# Nanobody swaps against 6-carboxy-5,6,7,8-tetrahydropterin synthase

The target is the bacterial enzyme 6-carboxy-5,6,7,8-tetrahydropterin synthase.

Target sequence: MFELIIDTDFAAAHNLRGYKGQCENLHGHNWKVQVVLKSEKLDNLGMVIDFREAKKLIGDVTKKFDHTYLNDMEHFKAENPTTENISRMIYRELTSAMPSGIKVEKVTTWESDRCGATYFE

Starting nanobody: QLQLVESGGGLVQAGGSMRLSCAASGFTLKNNSGWHRQAPGKQRELVAKITFLLTIYDDSVKGRFTISRDNTKNTVYLQMNSLKVEDTAVYYCAAVLYDDGSRETYWGQGTQVTVSS

This is the structural model for those sequences.
Amino acid sequence: MFELIIDTDFAAAHNLRGYKGQCENLHGHNWKVQVVLKSEKLDNLGMVIDFREAKKLIGDVTKKFDHTYLNDMEHFKAENPTTENISRMIYRELTSAMPSGIKVEKVTTWESDRCGATYFE
Amino acid sequence: QLQLVESGGGLVQAGGSMRLSCAASGFTLKNNSGWHRQAPGKQRELVAKITFLLTIYDDSVKGRFTISRDNTKNTVYLQMNSLKVEDTAVYYCAAVLYDDGSRETYWGQGTQVTVSS
């Protein structure tokens, strides 16, 4: 069983609707994202997936967040764009985008250097 | 009852066009839905899918096929143009649902598309 780890980031603003405190006001983060991929099989070159291909797929998802106001995304009209919900959305989008035989094990999103949330299924 | 019902398949000449429809009942086709196909003697393969953020096509159909969704009709469509004999397959509608953290894929019965030369 192999795990691949890919880190990326995006810059976006959000607010938490109904929160009593500063987080209800519009504010931004440089969000860090770590994706762990899982596979039991290697290709003919001994790779789970080419890291360039994996980075492109992950980038296709995260660029939709980059330089945006997350609350305006259709998904985040129904729920607050908390770090937890961001991780879950990225996890599910990447699960849909990965080639057959490669599973997304977990996604961790960091709103700061010290605070992150992990989603896995 | 959760159901996916495909329609629109049939016989078409090479170079022709066809539109497949997949109507969902018992759930909403809001995300993670699309089309797969299985040719005789081959494995089922992705043709196209829609997620919340992305539209994904197999390289063999890019520029010829277009996936779309009509949320008011709870239906996903596959417009197939410039059809080739190698597009002959049974086409399956698929949707992914999440139930309390569990991810399940639902499949339609399939509709035959036959492209004659």
């Amino acid at each position: 069983m192999f795990e691949l780890i890919i880190d990326t980031d995006f810059a976006a603003a959000h607010n938490l609707r109904g929160y009593k405190g500063q987080c209800e006001n519009l504010h931004g983060h440089n969000w860090k994202v770590q994706v762990v991929l899982k596979s039991e099989k290697l290709d003919n070159l001994g790779m789970v997936i080419d890291f360039r291909e994996a980075k492109k797929l992950i980038g296709d998802v995260t660029k939709k967040f980059d330089h945006t106001y997350l609350n305006d995304m259709e998904h985040f009209k129904a729920e607050n764009p908390t770090t937890e919900n961001i991780s879950r959305m990225i996890y599910r989008e990447l699960t849909s985008a990965m080639p057959s035989g490669i599973k997304v094990e977990k996604v961790t999103t960091w709103e700061s250097d010290r605070c992150g949330a992990t989603y896995f299924e | 009852q959760l159901q996916l019902v495909e329609s629109g398949g049939g016989l078409v000449q090479a170079g022709g066009s066809m539109r497949l429809s997949c109507a969902a009942s018992g759930f909403t086709l809001k995300n993670n839905s699309g089309w797969h196909r299985q040719a005789p003697g081959k494995q089922r393969e992705l043709v196209a899918k829609i997620t919340f953020l992305l539209t994904i096509y197999d390289d063999s159909v890019k520029g010829r096929f277009t996936i779309s969704r009509d949320n008011t009709k709870n239906t996903v469509y596959l417009q197939m143009n410039s059809l080739k004999v190698e597009d002959t397959a049974v086409y399956y509608c698929a949707a992914v649902l999440y139930d309390d953290g569990s991810r399940e894929t639902y499949w339609g019965q399939g509709t035959q598309v036959t492209v004659s030369s």

The site on the target is mostly helical, mixing nonpolar residues such as Phe65, Met89 and Ala97 with polar and charged ones such as Lys64, His75, Arg92, Glu93 and Ser96. Numbering runs sequentially along each chain and follows no antibody scheme. All structures and outcomes are computed rather than measured, with each effect judged by scoring a predicted interface.

## Candidate 1

Problem: What does Leu54→Phe do in the binder's CDR2 loop?

Solution: It scores far below the start. Leucine rests against the target's Asp60, whereas phenylalanine leaves the binder without a reliable placement. The ring may be too bulky here.

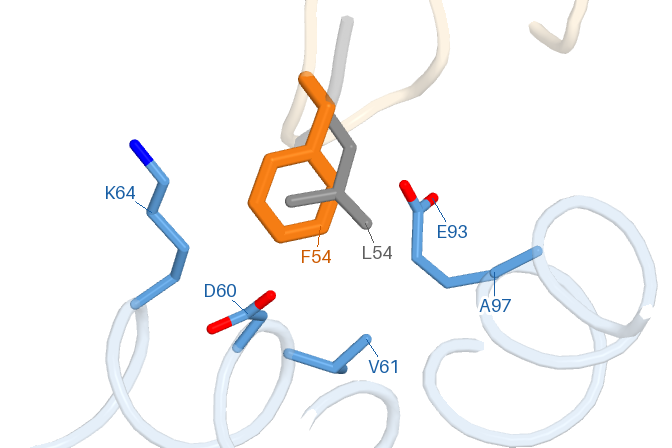
Leu54→Phe, with the old side chain gray, the new one orange, and target residues including Asp60 and Lys64 blue. Throughout, dashed lines are the polar contacts of just the one model drawn; the text follows the consensus of the predictions, so the two can differ.

## Candidate 2

Problem: How does Arg103→Tyr in CDR3 fare?

Solution: The score is about level, so arginine stays. Both side chains lie against the target's Thr95. Tyrosine also touches and hydrogen-bonds to the target's Glu121, but added contacts need not improve a design.

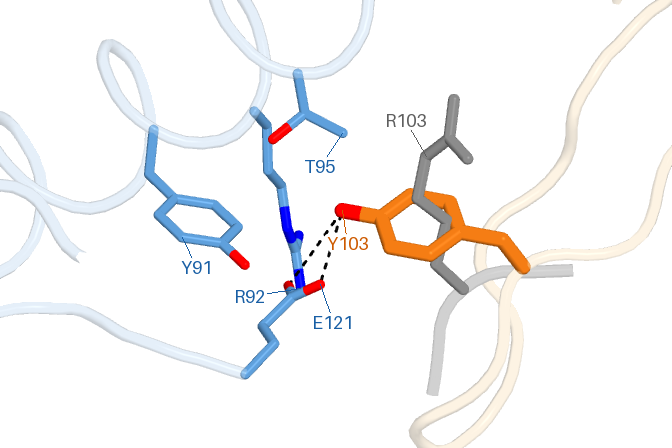
Arg103→Tyr with target Arg92, Thr95 and Glu121.

## Candidate 3

Problem: Is Phe52→Leu in CDR2 expected to help or hurt?

Solution: It is expected to help, and becomes the running best. Leucine keeps the contact with target His75 and the backbone hydrogen bond to target Glu93, and also reaches Met89. A branched aliphatic side chain may fit beside that methionine better than a flat ring.

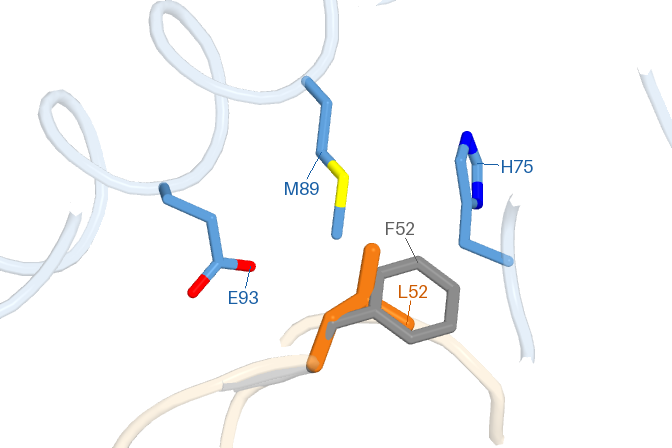
Phe52→Leu with target His75, Met89 and Glu93.

## Candidate 4

Problem: What follows from Leu52→Ile/Leu53→Asn in CDR2?

Solution: The pair is far inferior by the score. In the running best, Leu52 meets target His75 and Met89, while Leu53 nestles among target Lys64, Phe65, Met89 and Glu93. The variant cannot be placed with confidence. Lost nonpolar packing is plausible, but neither swap is isolated.

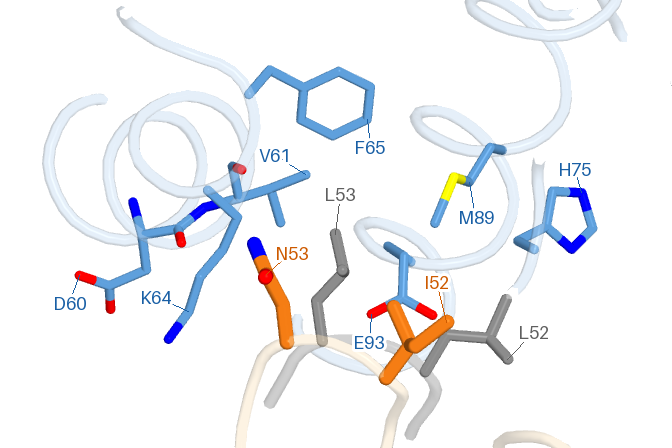
Leu52→Ile/Leu53→Asn laid onto the earlier pose, with target Phe65, His75 and Met89.

## Candidate 5

Problem: What is the effect of Thr55→Lys in CDR2?

Solution: The score hardly moves, and threonine stays. Neither residue touches the target consistently, which probably explains why the added charge is tolerated.

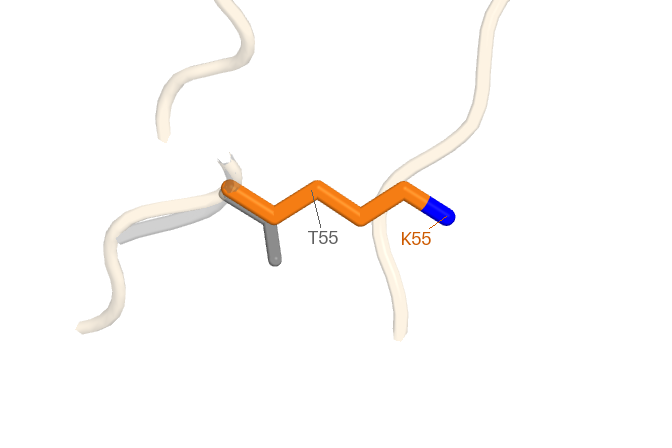
Thr55→Lys, with no target residue near enough to draw.

## Candidate 6

Problem: How does Thr51→Lys in CDR2 compare with the running best?

Solution: It is predicted to bind far more weakly. Threonine hydrogen-bonds to the target's Glu93, and with lysine no dependable complex emerges. Although lysine complements glutamate in charge, it is probably too long for this spot.

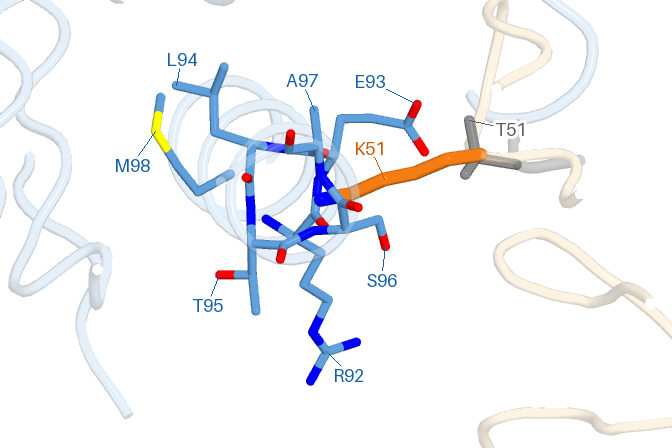
Thr51→Lys laid onto the earlier pose, with target Arg92, Glu93 and Ser96.

## Candidate 7

Problem: Where does Thr51→Tyr/Leu53→Asn, both in CDR2, rank?

Solution: It scores far below the running best, and its binding position is uncertain. The swaps replace both the threonine that bonds to target Glu93 and the leucine that meets target Phe65 and Met89. Either loss could be responsible.

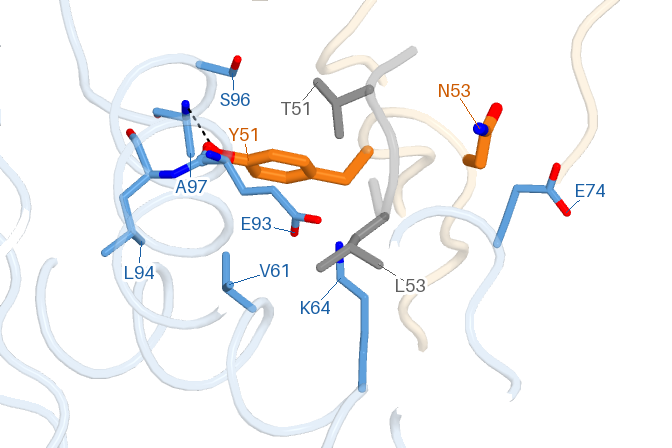
Thr51→Tyr/Leu53→Asn with target Lys64, Glu93 and Ser96.

## Candidate 8

Problem: What comes of Ile56→His/Tyr98→Trp, in CDR2 and CDR3 respectively?

Solution: The pair is expected to hurt. Histidine loses isoleucine's contact with target Ala97, while tryptophan, like tyrosine, lies against target Arg92. The binder's Leu54 gains a contact with target Lys64. The lost Ala97 packing is a possible cause, though this candidate cannot separate the swaps.

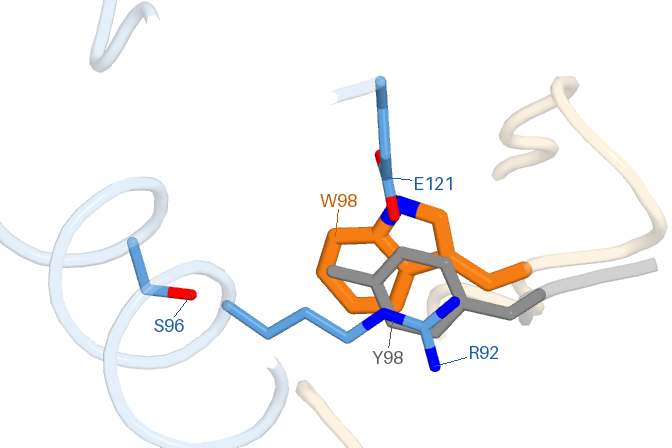
Tyr98→Trp with target Arg92, Ser96 and Glu121.

## Candidate 9

Problem: How does Leu53→Gln in CDR2 affect the prediction?

Solution: Much weaker binding is predicted, with no trustworthy pose. A polar amide presumably suits the target's Phe65 and Met89 poorly compared with leucine, since burying it costs hydrogen bonds to water.

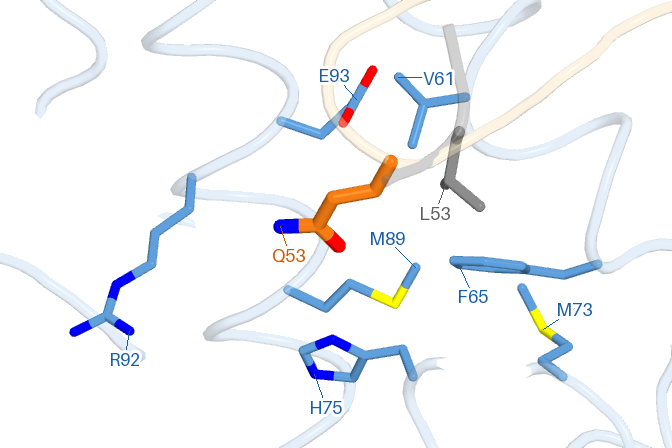
Leu53→Gln with target Phe65, Met89 and Glu93.

## Candidate 10

Problem: What does Tyr98→Leu do in CDR3?

Solution: It scores about the same, so tyrosine stays. The contact with target Arg92 disappears, while the binder's Thr51 and Arg103 settle against target Ser96 and Thr95, respectively. These gains may compensate, or the ring may contribute little.

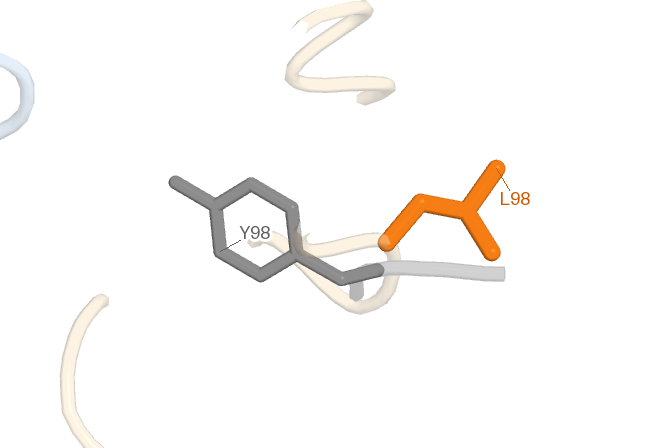
Tyr98→Leu, with the old binder laid onto the new pose and no target residue near enough to draw.

## Candidate 11

Problem: Is Gly101→Glu in CDR3 expected to help or hurt?

Solution: It is expected to hurt. Neither residue has a lasting contact with the target, so contacts do not explain this. Glycine may permit a loop shape that glutamate disfavors.

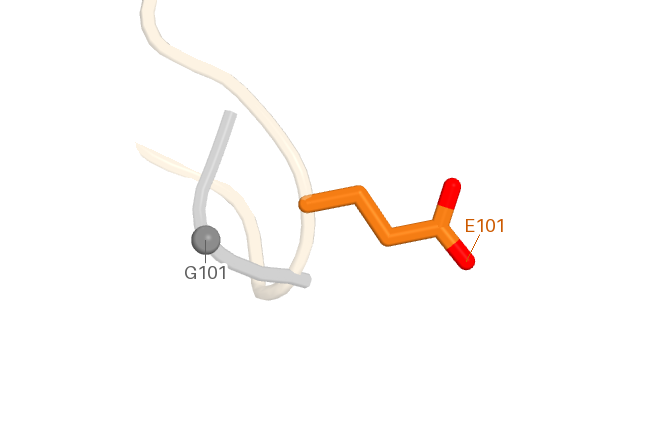
Gly101→Glu, with no target residue within drawing range.

## Candidate 12

Problem: How does Thr51→Tyr/Arg103→Asn, spanning CDR2 and CDR3, fare?

Solution: By the score it is far inferior, and it has no reliable pose. Before the swaps, Thr51 bonds to target Glu93, while Arg103 only grazes target Thr95 and Ser96. Crowding at position 51 would agree with candidate 6, but tyrosine is not tested alone.

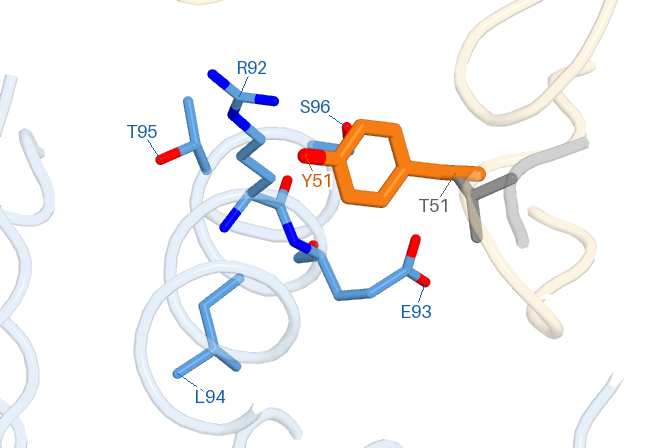
Thr51→Tyr laid onto the earlier pose, with target Glu93, Thr95 and Ser96.

## Candidate 13

Problem: What follows from Asn31→Tyr/Asp100→Gly, in CDR1 and CDR3 respectively?

Solution: The pair is superior by the score, and both swaps enter the running best. Tyrosine brushes target His75 and Arg92, where asparagine has no steady contact. Position 100 has none before or after. The light new contact, the lost charge or a freer loop could each contribute, so neither swap earns the credit alone.

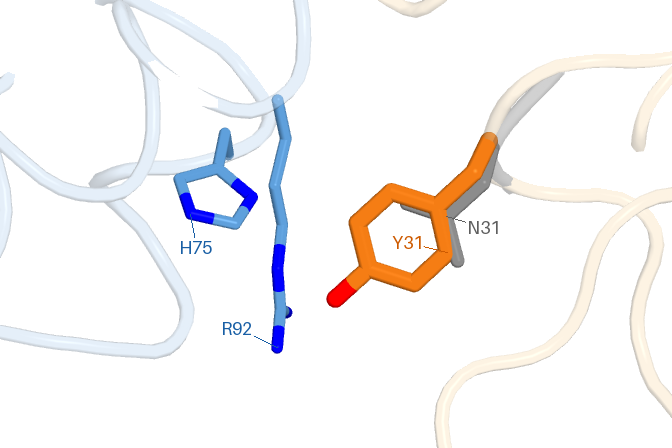
Asn31→Tyr with target His75 and Arg92.

## Candidate 14

Problem: Where does Leu53→Tyr in CDR2 rank?

Solution: It scores far below the running best. Tyrosine keeps leucine's target partners and the backbone hydrogen bond to Glu93, and even adds target Met73. The contacts alone do not explain the drop, though the ring may strain the fit or bury its hydroxyl unfavorably.

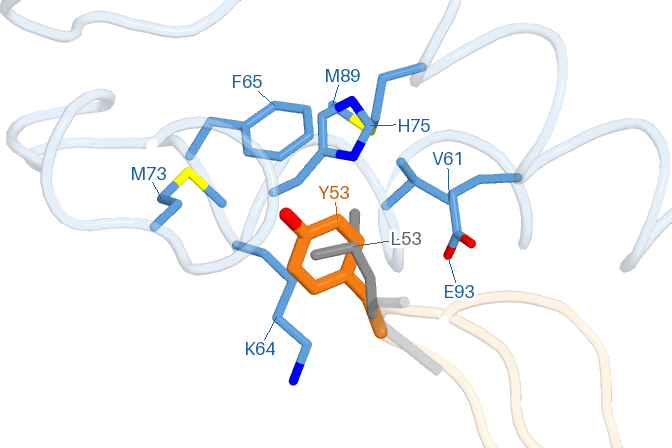
Leu53→Tyr with target Phe65, Met73 and Met89.

## Candidate 15

Problem: What is the effect of Leu53→Ala at the same position?

Solution: It is predicted to bind far more weakly. The backbone bond to target Glu93 survives, but packing shrinks to target Lys64 alone, leaving Phe65 and Met89 untouched. Together with glutamine and tyrosine, this suggests that both leucine's size and its nonpolar character matter.

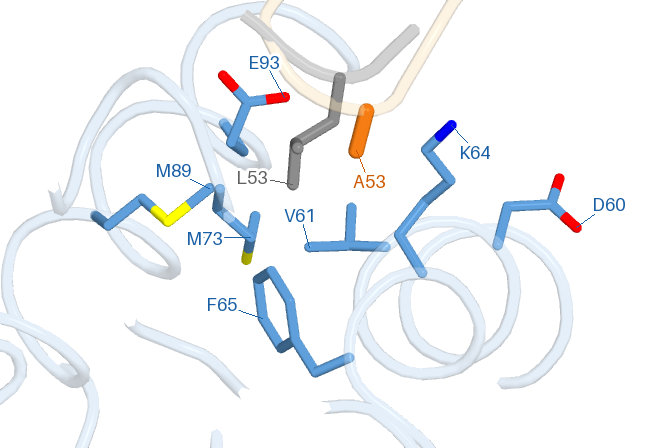
Leu53→Ala with target Lys64, Phe65, Met89 and Glu93.

## Candidate 16

Problem: What does Ile56→His in CDR2 do by itself?

Solution: It is expected to hurt greatly. As in candidate 8, the contact with target Ala97 vanishes while the binder's Leu54 picks up target Lys64. Isoleucine probably covers alanine's methyl group better than the more polar histidine can.

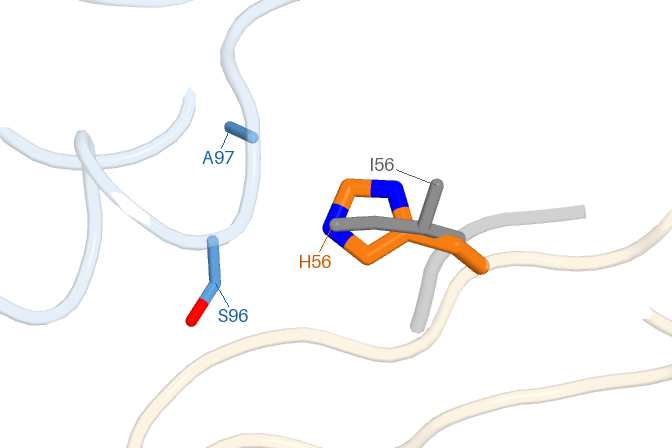
Ile56→His with target Ser96 and Ala97.

## Candidate 17

Problem: How does Asn32→Glu in CDR1 compare with the running best?

Solution: It is predicted to bind far more tightly and is carried forward. Asparagine touches and hydrogen-bonds to target Ser96, whereas glutamate keeps only a hydrogen bond. A charged carboxylate may accept that bond more strongly, but the contacts do not explain the size of the gain.

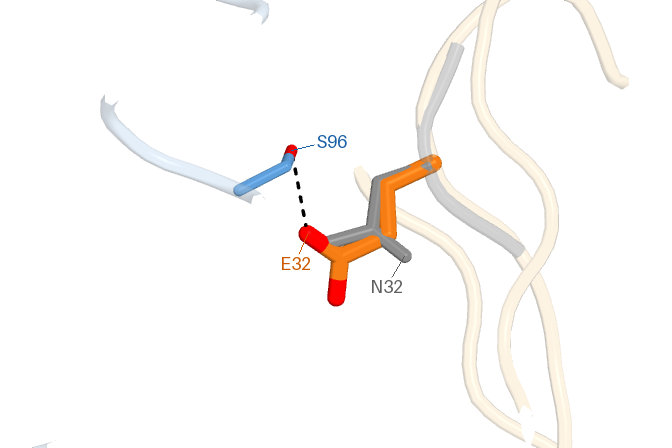
Asn32→Glu with target Ser96.

## Candidate 18

Problem: How does Thr51→Lys in CDR2 fare on this updated running best?

Solution: It is again far inferior by the score. Threonine bonds to target Glu93, and lysine yields no convincing complex. The intervening swaps apparently do not relax the preference for a short side chain here.

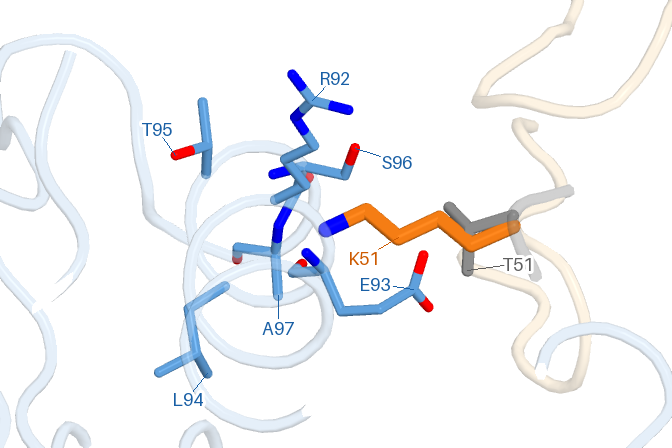
Thr51→Lys laid onto the earlier pose, with target Glu93, Ser96 and Ala97.

## What the predictions favor

The best design is candidate 17, which carries Asn31→Tyr/Asn32→Glu/Phe52→Leu/Asp100→Gly. It scores far above the start, and its interface is predicted with confidence.

Final sequence: QLQLVESGGGLVQAGGSMRLSCAASGFTLKYESGWHRQAPGKQRELVAKITLLLTIYDDSVKGRFTISRDNTKNTVYLQMNSLKVEDTAVYYCAAVLYDGGSRETYWGQGTQVTVSS

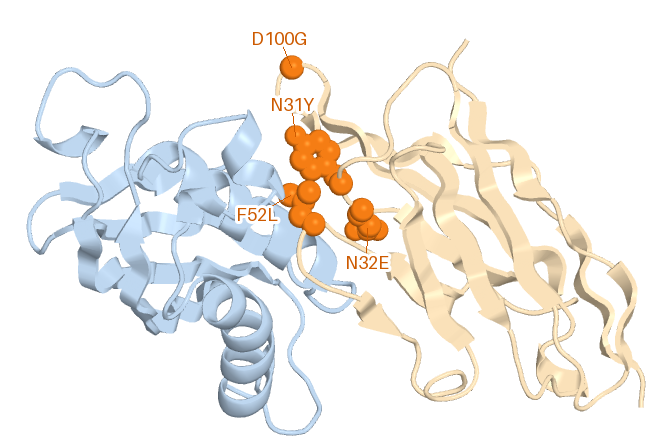
The whole final complex, with the target pale blue, the binder pale orange, and side chains that differ from the start as orange spheres.

CDR2 carries most of the modelled interface. The predictions favor aliphatic side chains there: Leu52 against target His75 and Met89, Leu53 against target Phe65 and Met89, Leu54 beside target Asp60, and Ile56 on target Ala97. The binder's short, polar Thr51 and the backbone of positions 52 and 53 hydrogen-bond to target Glu93. Target Ser96 bonds through its backbone to the binder's Lys49, and also to binder position 32, where glutamate is strongly preferred over asparagine.

Elsewhere in the binder, Tyr31 and Gly100 are favored as a pair, and positions 55, 98 and 103 tolerate the single swaps tried. The predictions disfavor long or bulky residues at 51, polar, aromatic or very small ones at 53, phenylalanine at 54, histidine at 56 and glutamate at 101.